# Designing a minibinder for a Campylobacterales LRR protein

The target is the disease resistance R13L4/SHOC-2-like LRR domain-containing protein from Campylobacterales, possibly just one domain of it.

Target sequence: MSKKVIDLINKIGDGAIQKILNWADENKIPNLKWIEHDSYLKGGYFKGIPRDRDKLVKLTELNLLGYQLDSLPKEICDLRDITKLYLSGNKLSKLPIEIGKLINLQELYIPGNHLTHLPKEISSLTNLEVLSIQENQIFEIPKEIGNLSNLTILEVGRNQLTSLPKEIGKLTKLTRLTLWKNKLTKLPNEIVNLINLKELDFLYNKLELSQQDVIWLEKLLENNCEVSI

Starting binder sequence: MLFEKIEDKIAQEADNKDLPRMLNQLYSYKSRLDEIEEDPDEDKEYPLKFFDPNGDTYILRYSGSGELSLEYKKSEESQ

This is the structural model for those sequences.
Amino acid sequence: MSKKVIDLINKIGDGAIQKILNWADENKIPNLKWIEHDSYLKGGYFKGIPRDRDKLVKLTELNLLGYQLDSLPKEICDLRDITKLYLSGNKLSKLPIEIGKLINLQELYIPGNHLTHLPKEISSLTNLEVLSIQENQIFEIPKEIGNLSNLTILEVGRNQLTSLPKEIGKLTKLTRLTLWKNKLTKLPNEIVNLINLKELDFLYNKLELSQQDVIWLEKLLENNCEVSI
Amino acid sequence: MLFEKIEDKIAQEADNKDLPRMLNQLYSYKSRLDEIEEDPDEDKEYPLKFFDPNGDTYILRYSGSGELSLEYKKSEESQ
């Protein structure tokens, strides 16, 4: 790839950076800072949005825990180096469809928001290993979830799911699947392809298990999977 | 409040590298913690698990009497 094309690809616009910084100020998101608890010599963690352009564009972990955010601007999705995105405890009702531009994302945490759906563009996040969306209001998991072939943890407990797409069976690397406190009545036949689970939780649903489901669960228990039903 | 007590316990005792994940994961338990706080059973323990992609786990145990403990478990060699 030519240097000129590389420079174009890597040039997040000054306008987009300014929009991120303006949004951060409007929402009282502090400059990137070390958050310490009062324990002696114990550590902490980084939280906030760096106002330094070079730090912002190179940011690999973005922690926006608990800023009462009602939206995420699409320009955040231009920060392509992000591998971990923490959005828990906000008031998000949707994710921008541009979320699919975060192709290096490995971990996405959105528990305790107001999401009603996931955009299908989440399927572009093929490096994603963790997706946690518990404690939202999600009605449906898009069938494109099956494209997340590196996913090892899928947490969708306490939502409004009435069904799962059959494509969940493509997520054969899953070791942890939580579906507790939804409105599920049946599992798709393809769920039996999830043979690597070490934790499965679908407590507080109204599931009618098929004979095939029972055989699958017995195999999981034989392989030391912790099953909560 | 129980949520904040648990938040403080995590912040005081977990490894720094795990704090962003665990504090975010805590919101997965918010409704469960609210239910416990409304009707605590003093004789019962309420384990909360904080998994990472490597299979390592922190287990936070809240007793209905108000005691908190945090235990780190590396991924098991027996698996």
């Amino acid at each position: 790839m030519s240097k000129k094309v590389i420079d174009l690809i890597n040039k997040i616009g000054d306008g987009a950076i300014q929009k991120i910084l303006n949004w951060a100020d409007e929402n009282k998101i502090p400059n990137l800072k070390w958050i310490e608890h009062d324990s002696y010599l114990k550590g902490g963690y980084f939280k906030g949005i760096p106002r330094d352009r070079d730090k912002l564009v190179k940011l690999t972990e973005l922690n926006l825990l608990g800023y009462q955010l009602d939206s995420l601007p699409k320009e955040i999705c231009d920060l392509r180096d992000i591998t971990k995105l923490y959005l828990s405890g906000n008031k998000l009702s949707k994710l921008p469809i541009e979320i699919g531009k975060l192709i290096n994302l490995q971990e996405l945490y959105i528990p305790g928001n107001h999401l009603t759906h996931l955009p299908k563009e989440i399927s572009s996040l093929t490096n994603l290993e963790v997706l946690s969306i518990q404690e939202n209001q999600i009605f449906e998991i898009p069938k494109e979830i099956g494209n997340l072939s590196n996913l090892t943890i899928l947490e969708v407990g306490r939502n409004q799911l009435t069904s799962l797409p059959k494509e969940i069976g493509k997520l054969t690397k899953l070791t942890r699947l939580t579906l507790w406190k939804n409105k599920l009545t049946k599992l798709p036949n393809e769920i039996v392809n999830l043979i690597n689970l070490k934790e499965l939780d679908f407590l507080y649903n109204k599931l009618e298990l098929s004979q095939q489901d029972v055989i699958w669960l017995e195999k999981l228990l034989e392989n030391n999977c912790e099953v909560s039903i | 409040m129980l949520f904040e007590k648990i938040e403080d316990k995590i912040a005081q005792e977990a490894d720094n590298k795990d704090l962003p994940r665990m504090l975010n994961q805590l919101y997965s338990y918010k409704s469960r913690l609210d239910e416990i706080e409304e009707d605590p059973d003093e004789d019962k323990e309420y384990p909360l698990k904080f998994f990472d992609p490597n299979g390592d786990t922190y287990i936070l145990r809240y007793s209905g009497s108000g005691e908190l403990s945090l235990e780190y478990k590396k991924s098991e060699e027996s698996q």

Every structure and effect described here is predicted, and none is measured.

## 1. D15P

What happens when D15P puts proline in a binder loop?

Result: Computed binding is essentially unchanged, and the starting sequence remains the working design. D15 has no lasting target contact, and proline only grazes the target's L41.

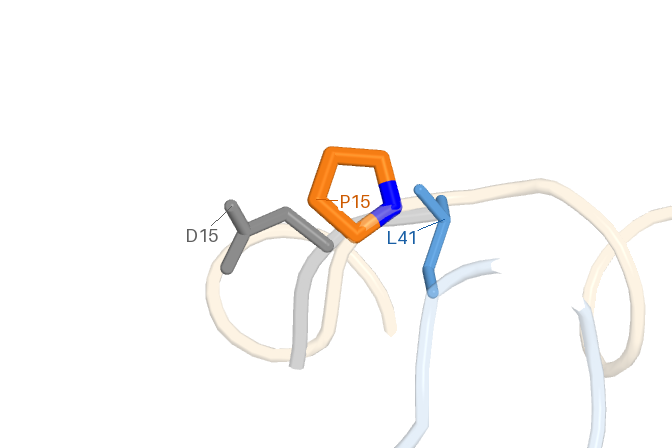
D15P near target L41, with the old side chain gray, the new one orange and target residues blue. Each close-up shows one of several predicted models, with close polar atoms joined by dashes; the text follows the consensus of the predictions, so the two can differ.

## 2. N24F

How does the binder's helix 2 respond to N24F?

Result: The mutation is predicted to weaken binding greatly and is rejected. N24 sits against target L65, Y86, S88 and Y109 and hydrogen-bonds to S88. With phenylalanine, no reliable bound arrangement emerges. The ring is probably too bulky, and it cannot replace the amide's hydrogen bonding.

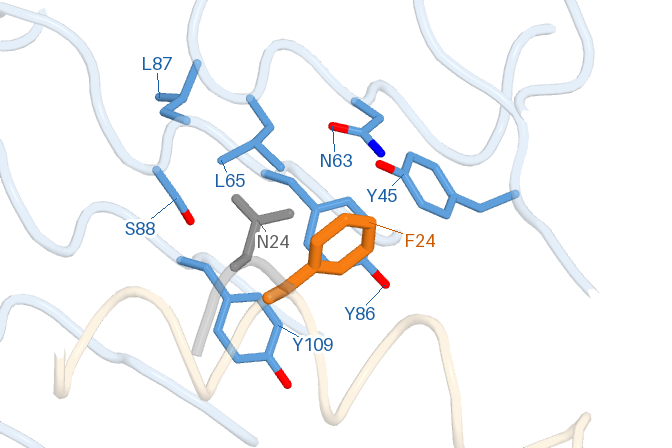
N24F among target L65, Y86, S88 and Y109.

## 3. R21Y

What does R21Y do, one turn earlier in that helix?

Result: Computed binding goes down sharply, so R21 stays. Both arginine and tyrosine rest against target Y109, leaving the drop unexplained by contacts. Losing the positive charge or the flexibility may matter.

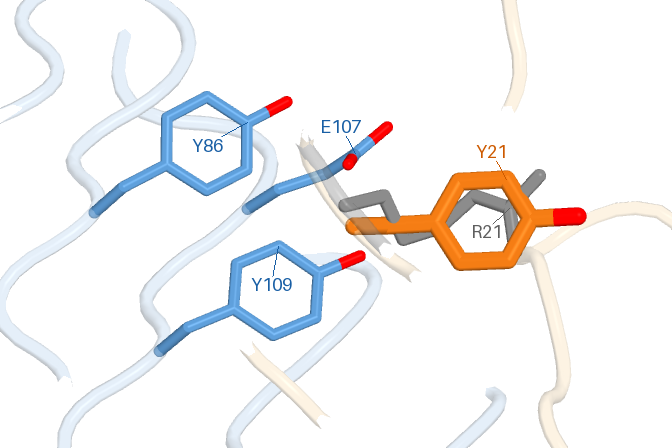
R21Y beside target Y86, E107 and Y109.

## 4. S28T/D52M

How does S28T/D52M fare, changing helix 2 and strand 1?

Result: The variant scores below the working design and is dropped. Serine 28 hydrogen-bonds to target Q134; threonine bonds to it through the backbone and also presses on P111. Methionine 52 loses aspartate's faint contact with target I153. Binder R21 gains a salt bridge to E107 but nears the like-charged K84, while binder N16 and P53 lose packing on G44 and V130. Neither mutation can be blamed alone.

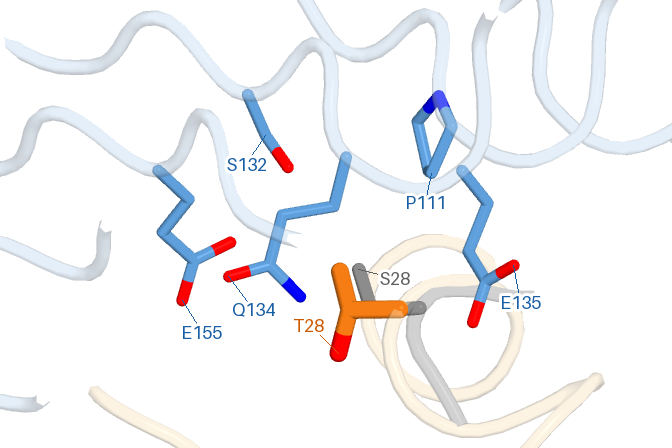
S28T near target P111, Q134 and E135.

## 5. K30M

Does removing a charge from helix 2 with K30M matter?

Result: It is predicted to be harmless but no help, and is not kept. Lysine only skims target E135, and methionine skims E135 and G112, suggesting a peripheral position.

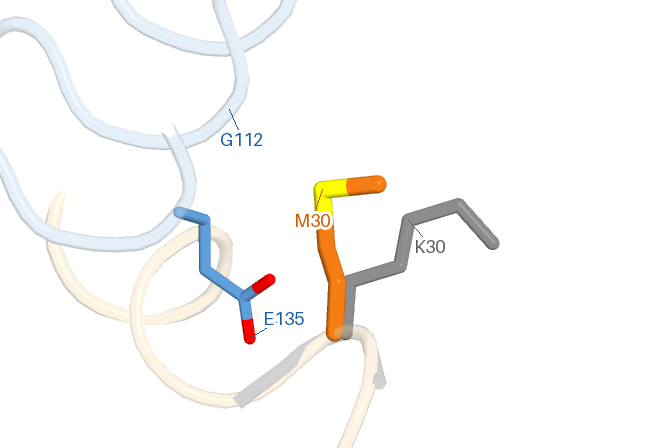
K30M near target G112 and E135.

## 6. R32Y

What comes of R32Y, further along helix 2?

Result: The mutation is predicted to strengthen binding and enters the working design. Arginine lightly touches target E135, W180 and D201; tyrosine lightly touches R158 and W180. Binder S31 loses its hydrogen bond to R158. These faint contacts do not settle the cause, but a neutral ring may suit the neighborhood of a tryptophan and an arginine better than another positive charge does.

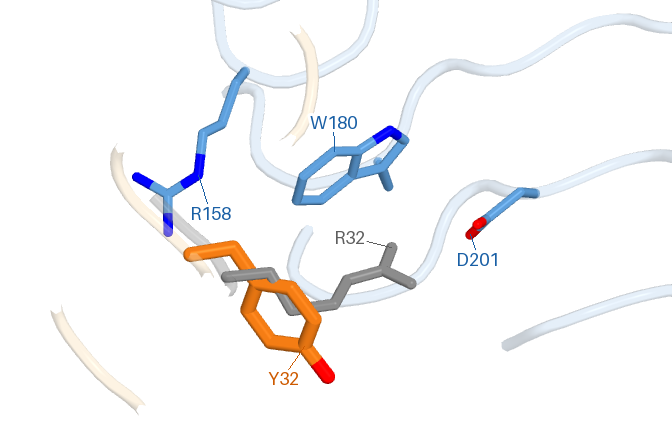
R32Y near target R158, W180 and D201.

## 7. D52N

What if D52N turns an acid in strand 1 into an amide?

Result: Computed binding holds about level, and D52 stays. Either side chain just brushes target I153, so the charge seems unimportant. Binder N24 loses a hydrogen bond to N63 and binder P53 loses contact with E107, at no evident cost.

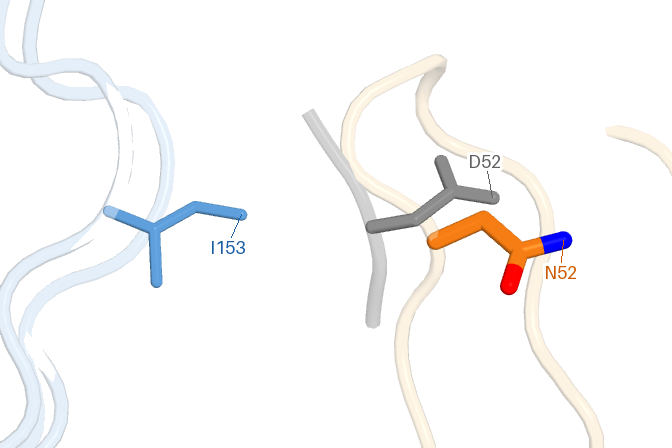
D52N beside target I153.

## 8. N16S

How does N16S affect the start of helix 2?

Result: The variant scores alongside the working design and is not adopted. Asparagine contacts target W34 and G43 and hydrogen-bonds to the G44 backbone. Serine lies against G43 and G44 without that bond, which therefore appears dispensable.

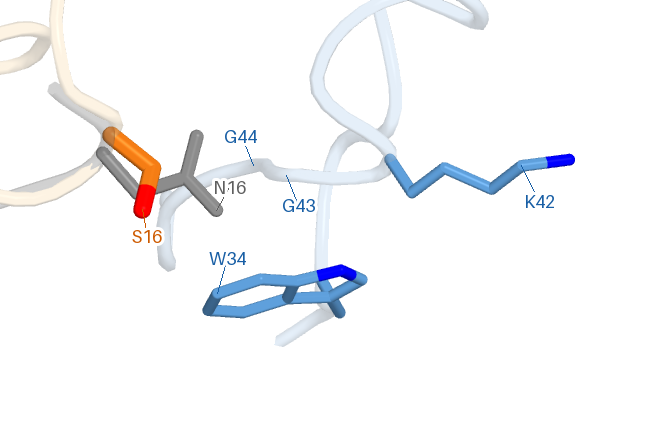
N16S near target W34, G43 and G44.

## 9. S28E/P53E

What follows when S28E/P53E adds acids to helix 2 and a loop?

Result: The pair is predicted to be very harmful and is discarded. Glutamate 28 contacts target P111 and Q134 and hydrogen-bonds to S132, but lies near the acidic E155. Glutamate 53 gives up proline's packing on target E107 and V130, and faces E107 with a like charge. Binder F51 also loses contact with E199. Repulsion is a plausible cause, at either site or both.

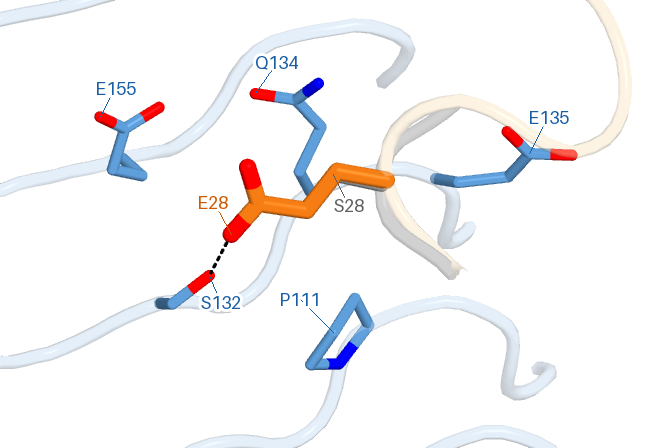
S28E among target P111, S132, Q134 and E155.

## 10. L23A

What is the effect of trimming a helix 2 side chain with L23A?

Result: Computed binding hardly moves, and L23 is retained. Alanine still reaches target Y45, so leucine's extra bulk seems unnecessary. Binder Q12 also picks up contact with L41.

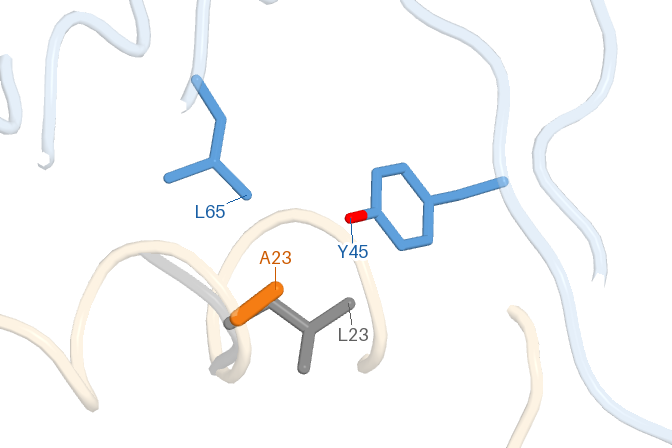
L23A near target Y45 and L65.

## 11. Y27F/Q79D

How does Y27F/Q79D compare, changing helix 2 and the binder's tail?

Result: It is predicted to be neutral and is set aside. Phenylalanine covers the same target residues as tyrosine: L65, S88, G89 and P111. The hydroxyl apparently adds little. Position 79 makes no lasting target contact in either form.

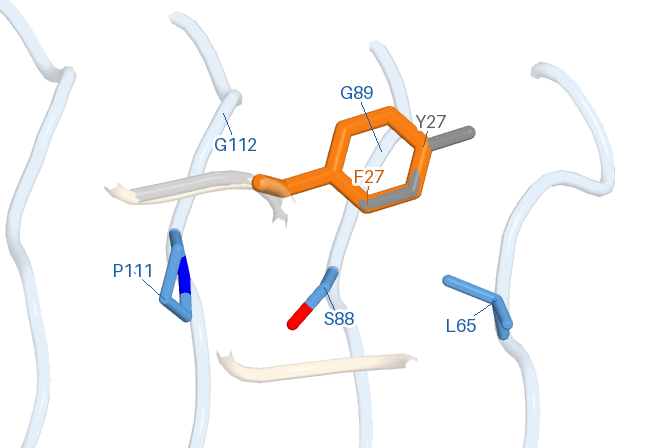
Y27F against target L65, S88, G89 and P111.

## 12. I6V/S28G

What happens when I6V/S28G shortens side chains in helices 1 and 2?

Result: Computed binding goes up, and both mutations join the working design. Position 6 stays off the interface. Glycine 28 gives up serine's hydrogen bond to target Q134 and only brushes P111, Q134, E135 and W180. Binder N24 gains packing on Y109 and loses its bond to N63. Removing the side chain at 28 may let the helix settle better, though I6V could also contribute.

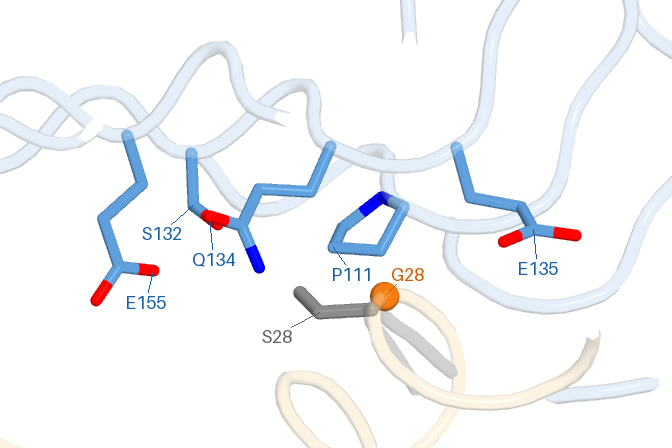
S28G near target P111, Q134 and E135.

## 13. Q12R/N16S

What does Q12R/N16S bring to helices 1 and 2?

Result: The predicted effect is negligible, and neither mutation is kept. Arginine 12 touches target S39 more lightly than glutamine does. Serine 16 keeps asparagine's contacts with G43 and G44, while binder L19 loses G44. This edge of the interface seems tolerant.

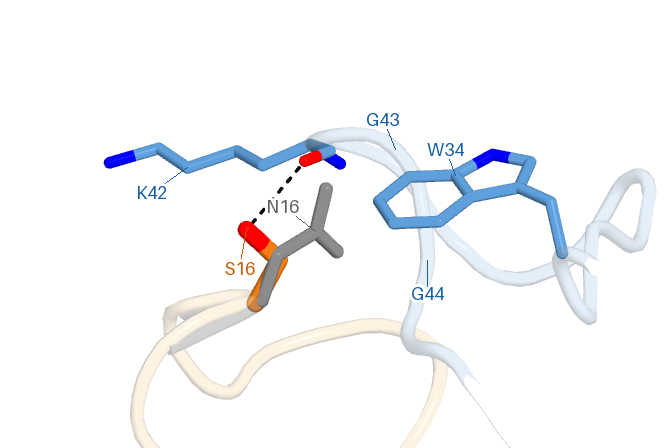
N16S beside target K42, G43 and G44.

## 14. N16P/G28S/E35D

How does helix 2 take N16P/G28S/E35D?

Result: The combination is predicted to weaken binding and is rejected. Proline 16 keeps target G43 but loses G44. Serine 28 restores the hydrogen bond to Q134, and aspartate 35 preserves glutamate's salt bridge to R158. Binder L19 and Y29 lose their packing on G44 and W180, respectively. This fits a preference for glycine at 28, but the three effects cannot be separated.

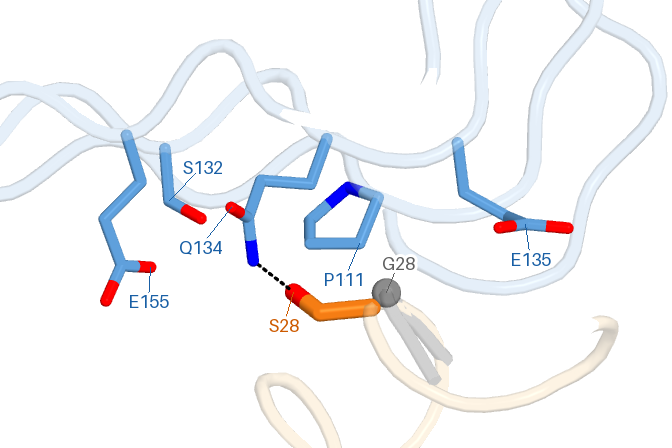
G28S near target P111, Q134 and E135.

## 15. P20V/Y27E/D52M

What about P20V/Y27E/D52M, spanning helix 2 and strand 1?

Result: This variant scores above the working design and replaces it. Valine 20 keeps proline's contacts with target Y45 and Y86, and glutamate 27 keeps tyrosine's with L65, S88, G89 and P111. Methionine 52, like aspartate, only grazes I153.

Elsewhere, binder F51 gains packing on I153, and binder R21 forms a salt bridge to E107 while approaching K84. Replacing proline may relax the helix, but no mutation is isolated. D52M and the same R21 changes also occur in the lower-scoring variant 4, so they do not ensure a gain.

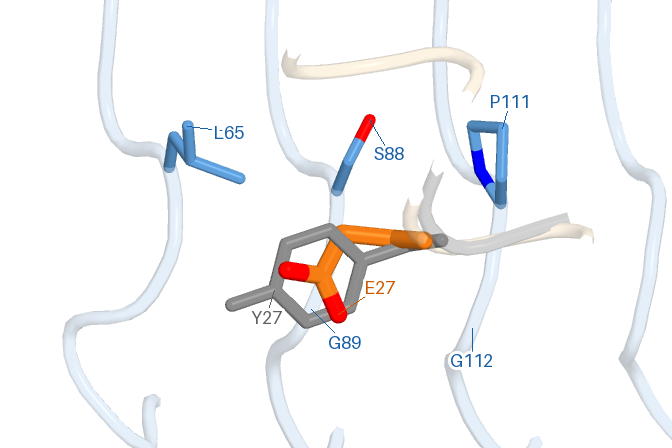
Y27E against target L65, S88, G89 and P111.

## 16. Y29G/K49Y

What does Y29G/K49Y do to helix 2 and strand 1?

Result: Computed binding goes down steeply, and the variant is discarded. In the working design, Y29 rests on target W180 and K49 forms a salt bridge with E199. The variant has no dependable bound model. Losing the ring, losing the charge or loosening the helix with glycine could each be responsible.

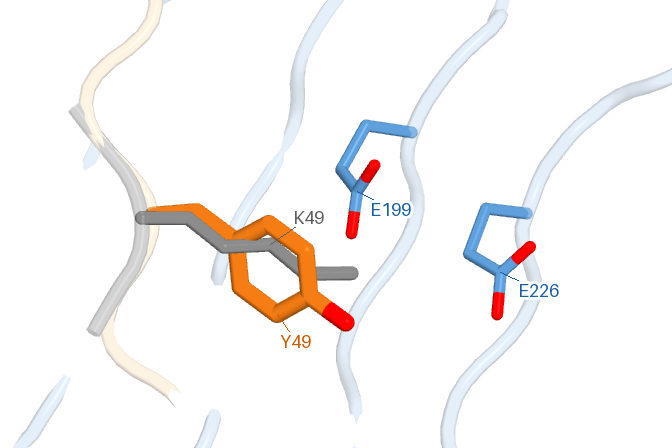
K49Y near target E199 and E226, with the variant overlaid on the earlier design's pose.

## What the target wants

The best design carries I6V/P20V/Y27E/S28G/R32Y/D52M. It has a confidently modelled interface and is predicted to bind far better than the start.

Final binder sequence: MLFEKVEDKIAQEADNKDLVRMLNQLEGYKSYLDEIEEDPDEDKEYPLKFFMPNGDTYILRYSGSGELSLEYKKSEESQ

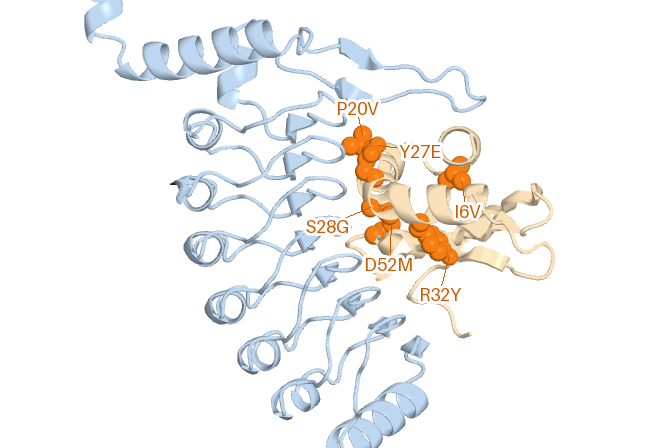
The final complex, with the target pale blue, the binder pale orange and side chains that differ from the start as orange spheres.

The predictions favor an interface carried by the binder's helix 2. They favor asparagine at 24 to hydrogen-bond with target S88, and arginine at 21 beside target E107 and Y109. Position 28 appears to want minimal bulk, although glycine is never tested alone. Tyrosine suits position 32 and joins binder Y29 against target W180. Valine at 20 fits against target Y45 and Y86, while position 27 accommodates a ring or glutamate.

Around this core, the model pairs binder E35 with target R158 and binder K49 with target E199. Binder F51 supplies a broad aromatic contact that includes target I153 and R176. Binder positions 15, 23, 30 and 52 tolerate the single mutations tried, as does 16 with serine.

The predictions argue against aromatic replacements at 21 and 24, against adding acids at 28 and 53 together, and against giving up both Y29 and K49.